Designing a minibinder against a Rieske domain-containing protein

The target is a Rieske domain-containing protein from Pseudomonadota.

Target sequence: MAKPQEDTPMYMNFWYVAAEASEITDKPVKIKMLGQNFVVFRDSAGKVHCLHNVCTHRGGNLAGGKMRGDRVECPYHGWQYNGSGECVKIPSIGKDGKIPARTRIDSYPTQEKYGLVFCFLGDLPEHERPPIMDIPEWGKDGWWPNLLRNEYKASYERAVENTLDPAHNEFVHPTHGYSGEKESYAMPDYKLDEVPDGCGFMMIFKAPPLKDETMAKLRNFGGDLEAGAGHVGPHQTWTQIHLSPTNWFHQYTFRTPVTRTHTKGYLINLRNALQGAEHDEAINKRQRVIQDQDVVVLEAIEPSIPPVTNTKEVLMPADKAIVRYRQYTKEWNSKGWRVDIEQVEREAGKSVFAIPCPARRETKGWVTDSVPVVQAGAAK

Starting binder sequence: SKDELVFRLFSIQMRDMRGTILSSNLLEDDESSEETKEEARETLLQVKEDQPEIDRLMEMILNA

Structure prediction before any mutation:
């Protein structure tokens, strides 16, 4: 029987950040994503490759090995794999020995963007792959980028919902407001805008005419103020914070699920004021405080994985972006891209699974089994 | 230090930006009580009064 669509699993067939580009130098690196281990390395031309980390011989840890030119060499018996995951040397059979085709391992498409290494963890052909979120300000005059990372014991879905939530700021981020002491506090309404594979909103204060002369005097603070957030795909979010007419932060976060309840976050924090590296550390220090405030709350949420239905939590009008995000989750669930992480965890130590790579569409007879998937189910 | 100045500047600006949005919506809502409207007016006054400190902090950061 197919499993019902009652839990929110980790999705294959998206681009995930494996590492900062600067972390991948002259040695292979072990990276865990979607509950699976990968080896990430650079070939002699500097191109990044991402392979399944388990040698098909007898389970060697490829990331624990070393580079031999364009190949990673397994530390157990010296089997060498190229960037496409083909085994090209088996020392024990000599240089002229014929290497069986079934020795291959999964190899995943990569992109270096924004100073980050992205890996496509899935088997979709190139034209069907959901895109990496665009950062329109990247490389533009007047914008200064800064990278901040964190890692926390919460599901990436809870972290995305937190970013889509304007209501938590007064209570979780005392540096953003009153700490909730005003009895008059109420969250204003906002308009939810749809984009491909996502939604978002902007809260805009325009300086409208006010009917009271006292209020007209109080509004002597200039210009429109804007703040908003949105998502693209299940794990990528943006936030725009216009602190003043001339001081803006545009933030882009890429989240990589390590396990179902363990997430790595990569925040690209673009700013138009205080440009220059001499300001990076002070700004990062403040941003770290904000991130840590969120992490404390996120790590304490029960259940750690959001319910698949809206009937297990009482949602309010301010949560409409989260409601929409959960509707996208149902849509993504219907594609058959959900890793059955419960089965993977039950079989840990007994079985090795790989996220299927694009080459599996063209080649059969793989030694390493594909991850089990949750059936694309009939929704109720 | 520069760290402390940046922290204070952005905290004031973030508070003021959010306070402006929230208070303006409360003042435009005909269902807000007079007590609610008075708290919103106090917030907008504070935002206006914060501007000289914001300007001072920015100047100090740029000169640090």
């Amino acid at each position: 029987m197919a499993k019902p669509q009652e839990d929110t699993p980790m999705y294959m067939n998206f681009w995930y950040v494996a590492a900062e580009a600067s972390e991948i130098t002259d040695k292979p690196v072990k990276i865990k994503m979607l509950g699976q281990n990968f080896v990430v390395f650079r070939d002699s031309a500097g191109k990044v490759h991402c392979l399944h980390n388990v040698c098909t011989h007898r389970g060697g840890n490829l990331a624990g090995g070393k580079m031999r030119g364009d190949r990673v060499e397994c530390p157990y018996h010296g089997w060498q794999y190229n960037g496409s995951g083909e085994c090209v040397k088996i020392p024990s059979i000599g240089k002229d020995g014929k290497i069986p085709a079934r020795t291959r391992i999964d190899s995943y498409p990569t992109q270096e963007k924004y100073g980050l290494v992205f890996c496509f963890l899935g088997d979709l052909p190139e034209h069907e792959r959901p895109p990496i979120m665009d950062i329109p300000e990247w490389g533009k005059d007047g914008w200064w980028p800064n990278l901040l990372r964190n890692e926390y014991k919460a599901s990436y879905e809870r972290a995305v919902e937190n970013t889509l939530d304007p209501a938590h700021n007064e209570f979780v981020h005392p540096t953003h407001g009153y700490s909730g002491e005003k009895e008059s506090y109420a969250m204003p309404d906002y308009k939810l805008d749809e984009v491909p594979d996502g939604c978002g909103f902007m809260m805009i204060f325009k300086a409208p005419p006010l009917k009271d002369e006292t209020m007209a005097k109080l509004r002597n603070f200039g210009g429109d103020l804007e703040a908003g957030a949105g998502h693209v795909g299940p794990h990528q979010t943006w936030t725009q914070i216009h602190l003043s007419p001339t001081n803006w932060f545009h933030q882009y976060t890429f989240r990589t699920p390590v396990t179902r309840t363990h997430t790595k976050g990569y925040l690209i924090n673009l700013r138009n004021a205080l440009q220059g590296a001499e300001h990076d550390e002070a700004i990062n220090k403040r941003q770290r405080v904000i991130q840590d405030q969120d992490v404390v709350v996120l790590e304490a949420i029960e259940p750690s994985i959001p319910p698949v239905t809206n009937t297990k939590e009482v949602l309010m009008p301010a949560d409409k972006a989260i409601v929409r995000y959960r509707q996208y989750t149902k849509e993504w669930n219907s594609k058959g891209w959900r890793v059955d992480i419960e089965q993977v965890e039950r079989e840990a130590g007994k079985s090795v699974f790989a996220i299927p790579c694009p080459a599996r569409r063209e080649t059969k007879g793989w030694v390493t089994d594909s991850v089990p998937v949750v059936q694309a189910g009939a929704a109720k | 230090s520069k760290d402390e100045l940046v922290f204070r500047l952005f905290s004031i600006q973030m508070r003021d930006m959010r306070g402006t949005i929230l208070s303006s919506n409360l003042l435009e809502d005909d269902e807000s009580s007079e007590e609610t409207k008075e708290e919103a007016r106090e917030t907008l006054l504070q935002v206006k009064e914060d501007q000289p400190e914001i300007d001072r902090l920015m100047e100090m950061i740029l000169n640090a």

All structures and binding outcomes here are computed predictions, not measurements.

1. Q: Should I prioritize F7D when choosing which binders to make? A: Yes; predicted binding rises greatly over the starting design. In the binder's first helix, F7 rests against target R286 and V289. Aspartate trades that packing for a salt bridge to R286, suggesting that a negative charge suits this arginine better than a ring does. Binder K2 also gains contact with target H279, and binder M17 with target L243. This design becomes the reference, the running best on which trials build and against which they are judged.

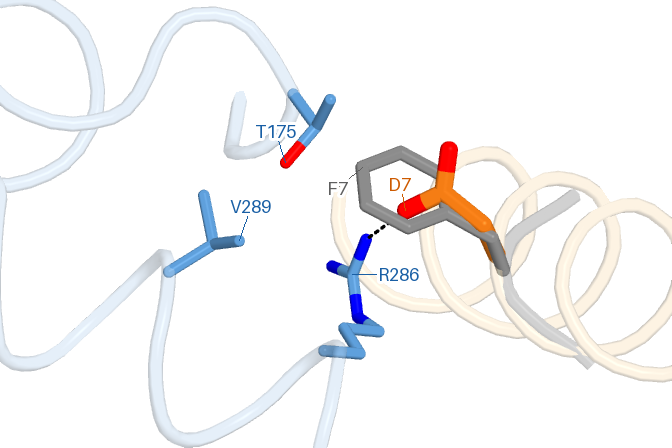
F7D near target T175, R286 and V289, with the old side chain gray, the new one orange and target residues blue. Here and below, any dashes link polar atoms that lie close in one sampled model; the discussion ignores those that don't recur across predictions.

2. Q: Give me a call on L22F with N25H: keep, cut, or indifferent? A: Keep; modelled binding improves. On the first helix, L22 touches target Y185, M187 and P188. The larger phenylalanine retains these and reaches target E170, Y178 and A186, while H25 meets P188 as the asparagine does. Binder R15 also gains a backbone hydrogen bond with target H176. Fuller coverage of these loops may help, though neither replacement is tested alone. Both enter the reference.

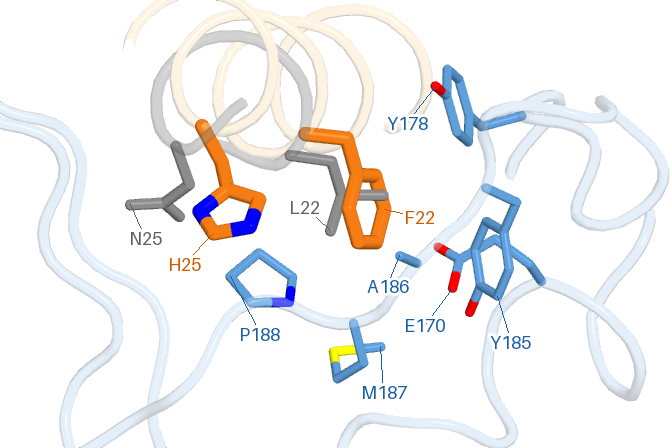
L22F and N25H with target E170, Y178 and Y185 through P188.

3. Q: Which direction does binding move with L45I and K48H? A: Upward, in the prediction. Both original side chains, on the second helix, only graze the area around target L218. I45 remains a glancing contact, but H48 lies against L218 and hydrogen-bonds to its backbone. Binder T20 and S24 leave target F205 for target R219, and S24 also meets target P208. A compact polar ring may settle here better than flexible lysine, but the gain belongs to the pair. Both are carried forward.

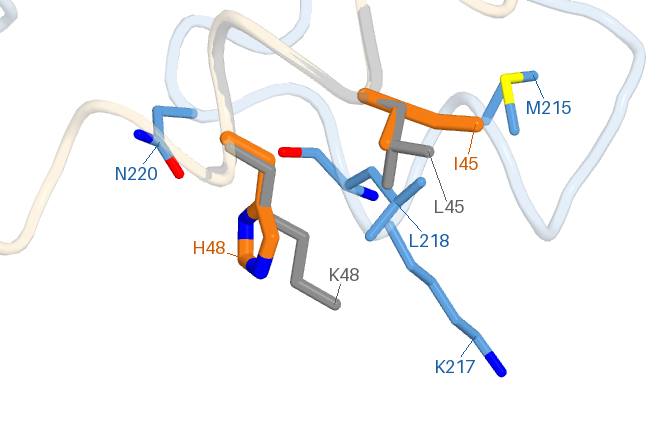
L45I and K48H with target M215, K217, L218 and N220.

4. Q: Should I prioritize L26D with L62K? A: No; predicted binding falls. First-helix L26 brushes target Y178 and S184, and aspartate brushes only S184. Near the binder's end, K62 keeps leucine's contact with target L274 but brings a charge to that nonpolar neighbor. Hydrogen bonds from binder R18 to the target P166 backbone and from binder E39 to target S184 disappear. Either replacement could contribute, and the reference stays.

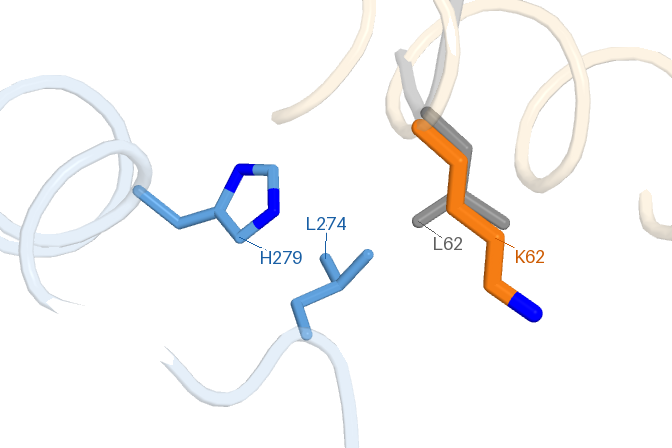
L62K with target L274 and H279.

5. Q: Keep, cut, or indifferent on E38Q? A: Indifferent; computed binding is about flat. Neither side chain at this second-helix position holds a lasting contact with the target, which probably explains why removing the charge matters little. The reference keeps E38.

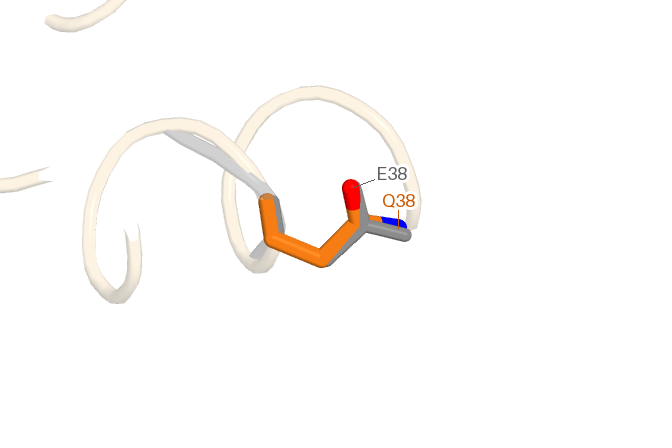
E38Q, with no target residue close enough to draw.

6. Q: Which way does binding move with E31D? A: Essentially nowhere, by prediction. This replacement shortens an acidic side chain in the binder's loop. The charge is preserved and neither version steadily engages the target, so there seems little to gain or lose. It is not adopted.

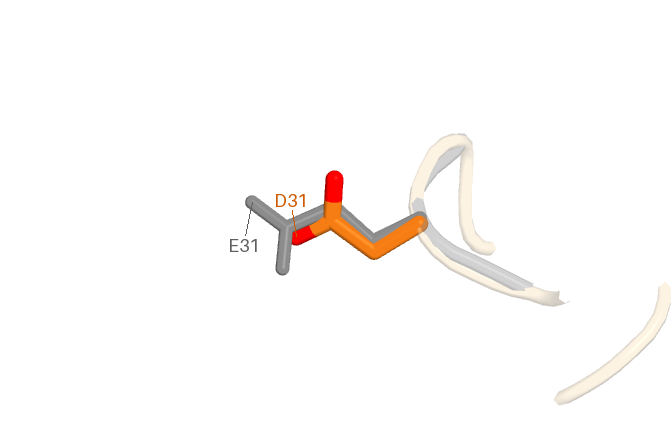
E31D, with no target residue within drawing range.

7. Q: Does L26D alone deserve priority? A: No; expected binding falls sharply. Aspartate exchanges leucine's light contacts with target Y178 and S184 for a salt bridge to target K182. However, binder R18 loses its hold on target P166 and N169, and binder T20 leaves target L225. The P166 hydrogen bond vanishes in both trials containing L26D, suggesting that this aspartate unsettles the nearby interface whether or not it finds a charged partner. The reference retains L26.

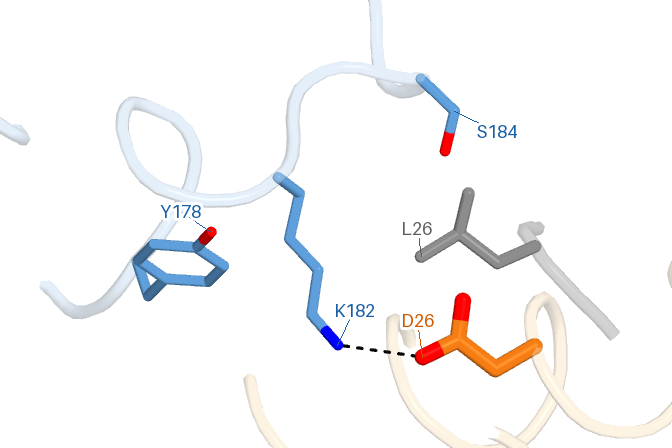
L26D with target Y178, K182 and S184.

8. Q: What is the call on F22Y with E28Y: keep, cut, or indifferent? A: Cut; modelled binding worsens greatly. Y22, with its added hydroxyl, hydrogen-bonds to target E170 but gives up target Y178, A186 and M187. At the end of the first helix, E28 lies along target P208 through K211 and hydrogen-bonds to the K211 backbone; Y28 retains only P208. Both tyrosines appear to fit their loops less well, though their costs cannot be separated. Neither is kept.

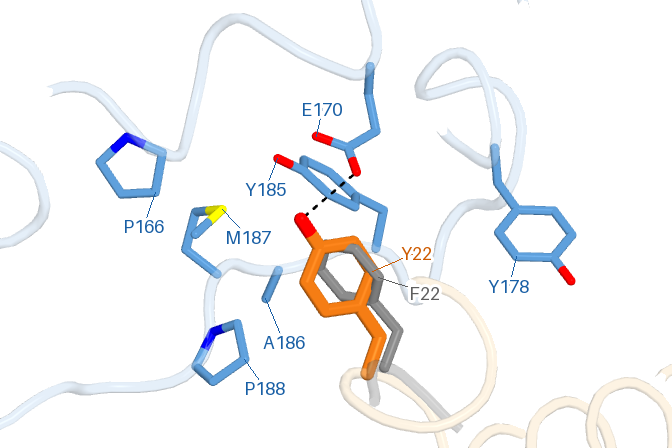
F22Y with target P166, E170, Y178 and Y185 through P188.

9. Q: Which direction does binding move with R15L and Q51F? A: Steeply downward, as computed. In the reference, first-helix R15 skims target H176 and G177, and second-helix Q51 has no stable partner. The variant sits in a different pose, with L15 against target F249, L274 and I283, and F51 against target A282 and R286. The added hydrophobic groups may encourage another arrangement, so these contacts are not simple additions to the old interface. The reference stands.

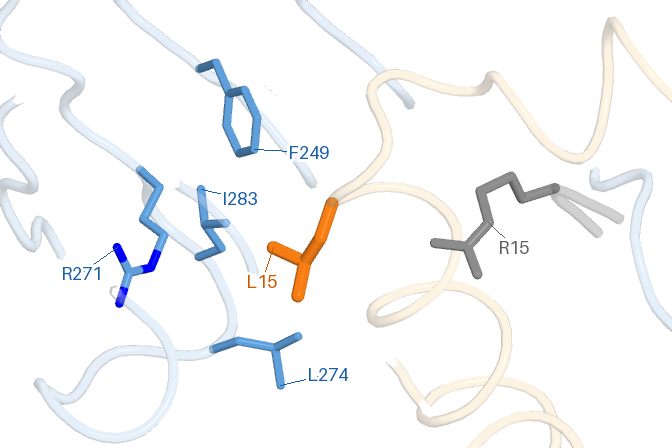
R15L with target F249, R271, L274 and I283, the old binder laid onto the new pose.

10. Q: Should I prioritize H25Y? A: There is no particular reason to; predicted binding is about the same. Both rings touch target P188 and P208 and hydrogen-bond to the target K206 backbone. Tyrosine adds packing against K206 without evident benefit, so either polar ring seems able to serve. H25 stays in the reference.

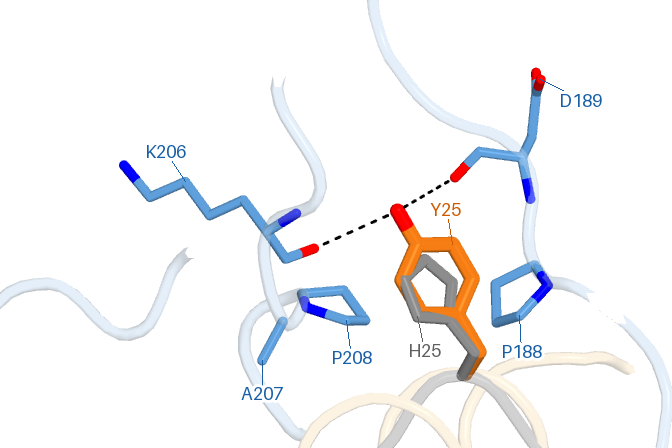
H25Y with target P188, D189 and K206 through P208.

11. Q: Give me a call on E28R with H48E: keep, cut, or indifferent? A: Cut; expected binding is far weaker. R28 only grazes target K206 through P208, and E48 only grazes target L218. The hydrogen bonds to the target K211 and L218 backbones are gone, the pose shifts, and binder T20 and S24 release target R219. Arginine cannot accept a hydrogen bond as glutamate can, nor can glutamate donate like histidine, which may explain the combined loss. The reference is unchanged.

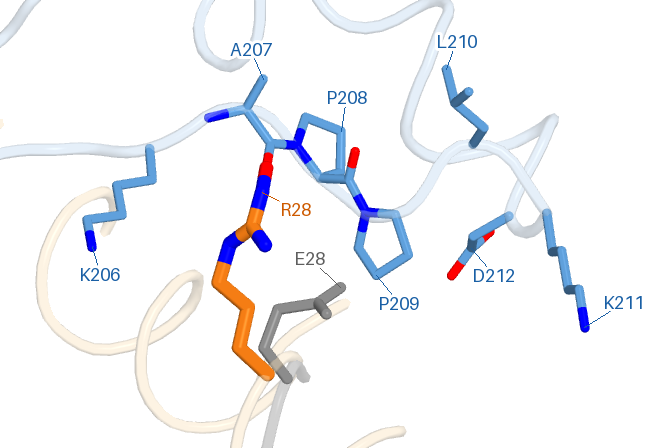
E28R with target K206 through D212.

12. Q: Where does binding go with F22N and S24E? A: Far downward, in the model. Small, polar N22 hydrogen-bonds to the target A186 backbone but keeps only target Y185 from the ring's broad packing. Nearby, S24 touches target A207 and P208 and hydrogen-bonds to target R219, whereas E24 rests on target F205. Binder H25 also loses target K206 and P208. Removing the ring and enlarging the serine could each be costly. Neither is carried forward.

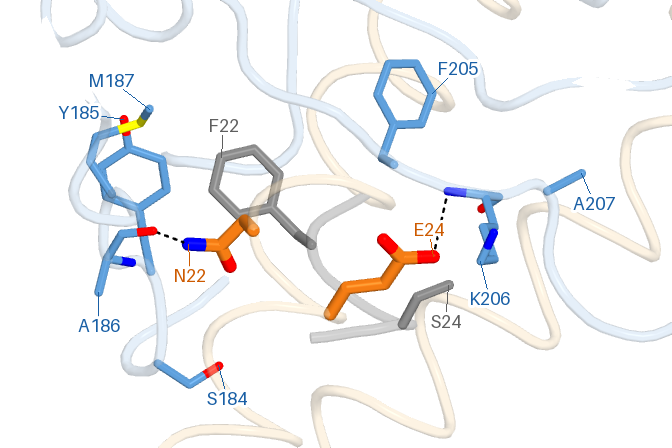
F22N and S24E with target S184 through M187 and F205 through A207.

13. Q: Is R41T one to prioritize? A: No; computed binding falls. Both side chains contact target M215 from the second helix, so the local contacts do not explain the result. The effect may be indirect: binder T20 loses target R219, binder S24 loses target P208, and binder H25 loses its hydrogen bond to target K206. The reference keeps R41.

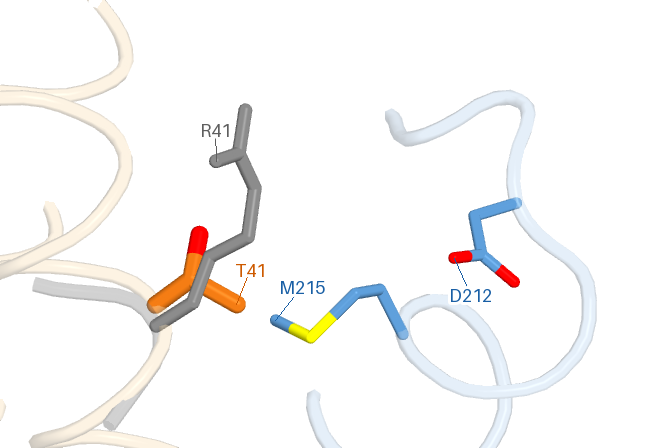
R41T with target D212 and M215.

14. Q: Keep, cut, or indifferent on Q51E? A: Cut; predicted binding worsens greatly. Neither side chain has a persistent target contact, leaving no direct explanation. Elsewhere, binder E28 loses target P209, binder L44 loses target R219, and binder H48 loses its hydrogen bond to target L218. The added charge may disturb how the neighboring helix surface sits. The reference retains Q51.

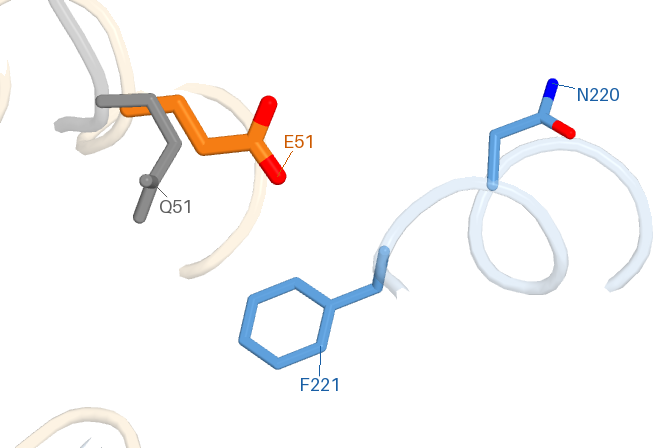
Q51E with target N220 and F221.

The best design overall comes from trial 3 and carries F7D, L22F, N25H, L45I and K48H. It is predicted to bind far better than the start, with a confidently modelled interface.

Final binder sequence: SKDELVDRLFSIQMRDMRGTIFSSHLLEDDESSEETKEEARETLIQVHEDQPEIDRLMEMILNA

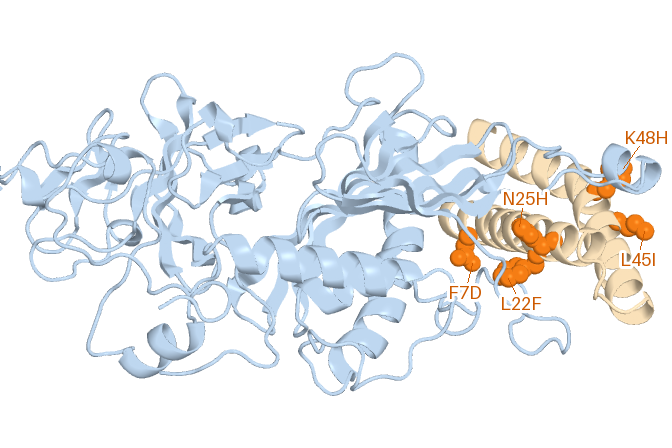
The final complex, with the target pale blue, the binder pale orange and side chains that differ from the start as orange spheres.

The predictions favor a binder whose first helix carries most of the interface. The clearest preference is aspartate at position 7, facing target R286. Paired replacements point to phenylalanine at 22 against target Y178 and Y185 through P188, a small hydrogen-bonding serine at 24 near target R219, and glutamate at 28 along target P208 through K211. Histidine or tyrosine serves at 25. On the second helix, the favored design has histidine at 48 against target L218 and arginine at 41 beside target M215. Binder F10 and M14 supply hydrophobic packing around target L243, and binder R18 pairs with target E170, though these positions are never varied.

The predictions argue against aspartate at binder position 26, glutamate at 51, threonine at 41, and the hydrophobic pair R15L and Q51F. They also disfavor gaining a polar bond at the expense of broad packing or existing bonds to the target's backbone.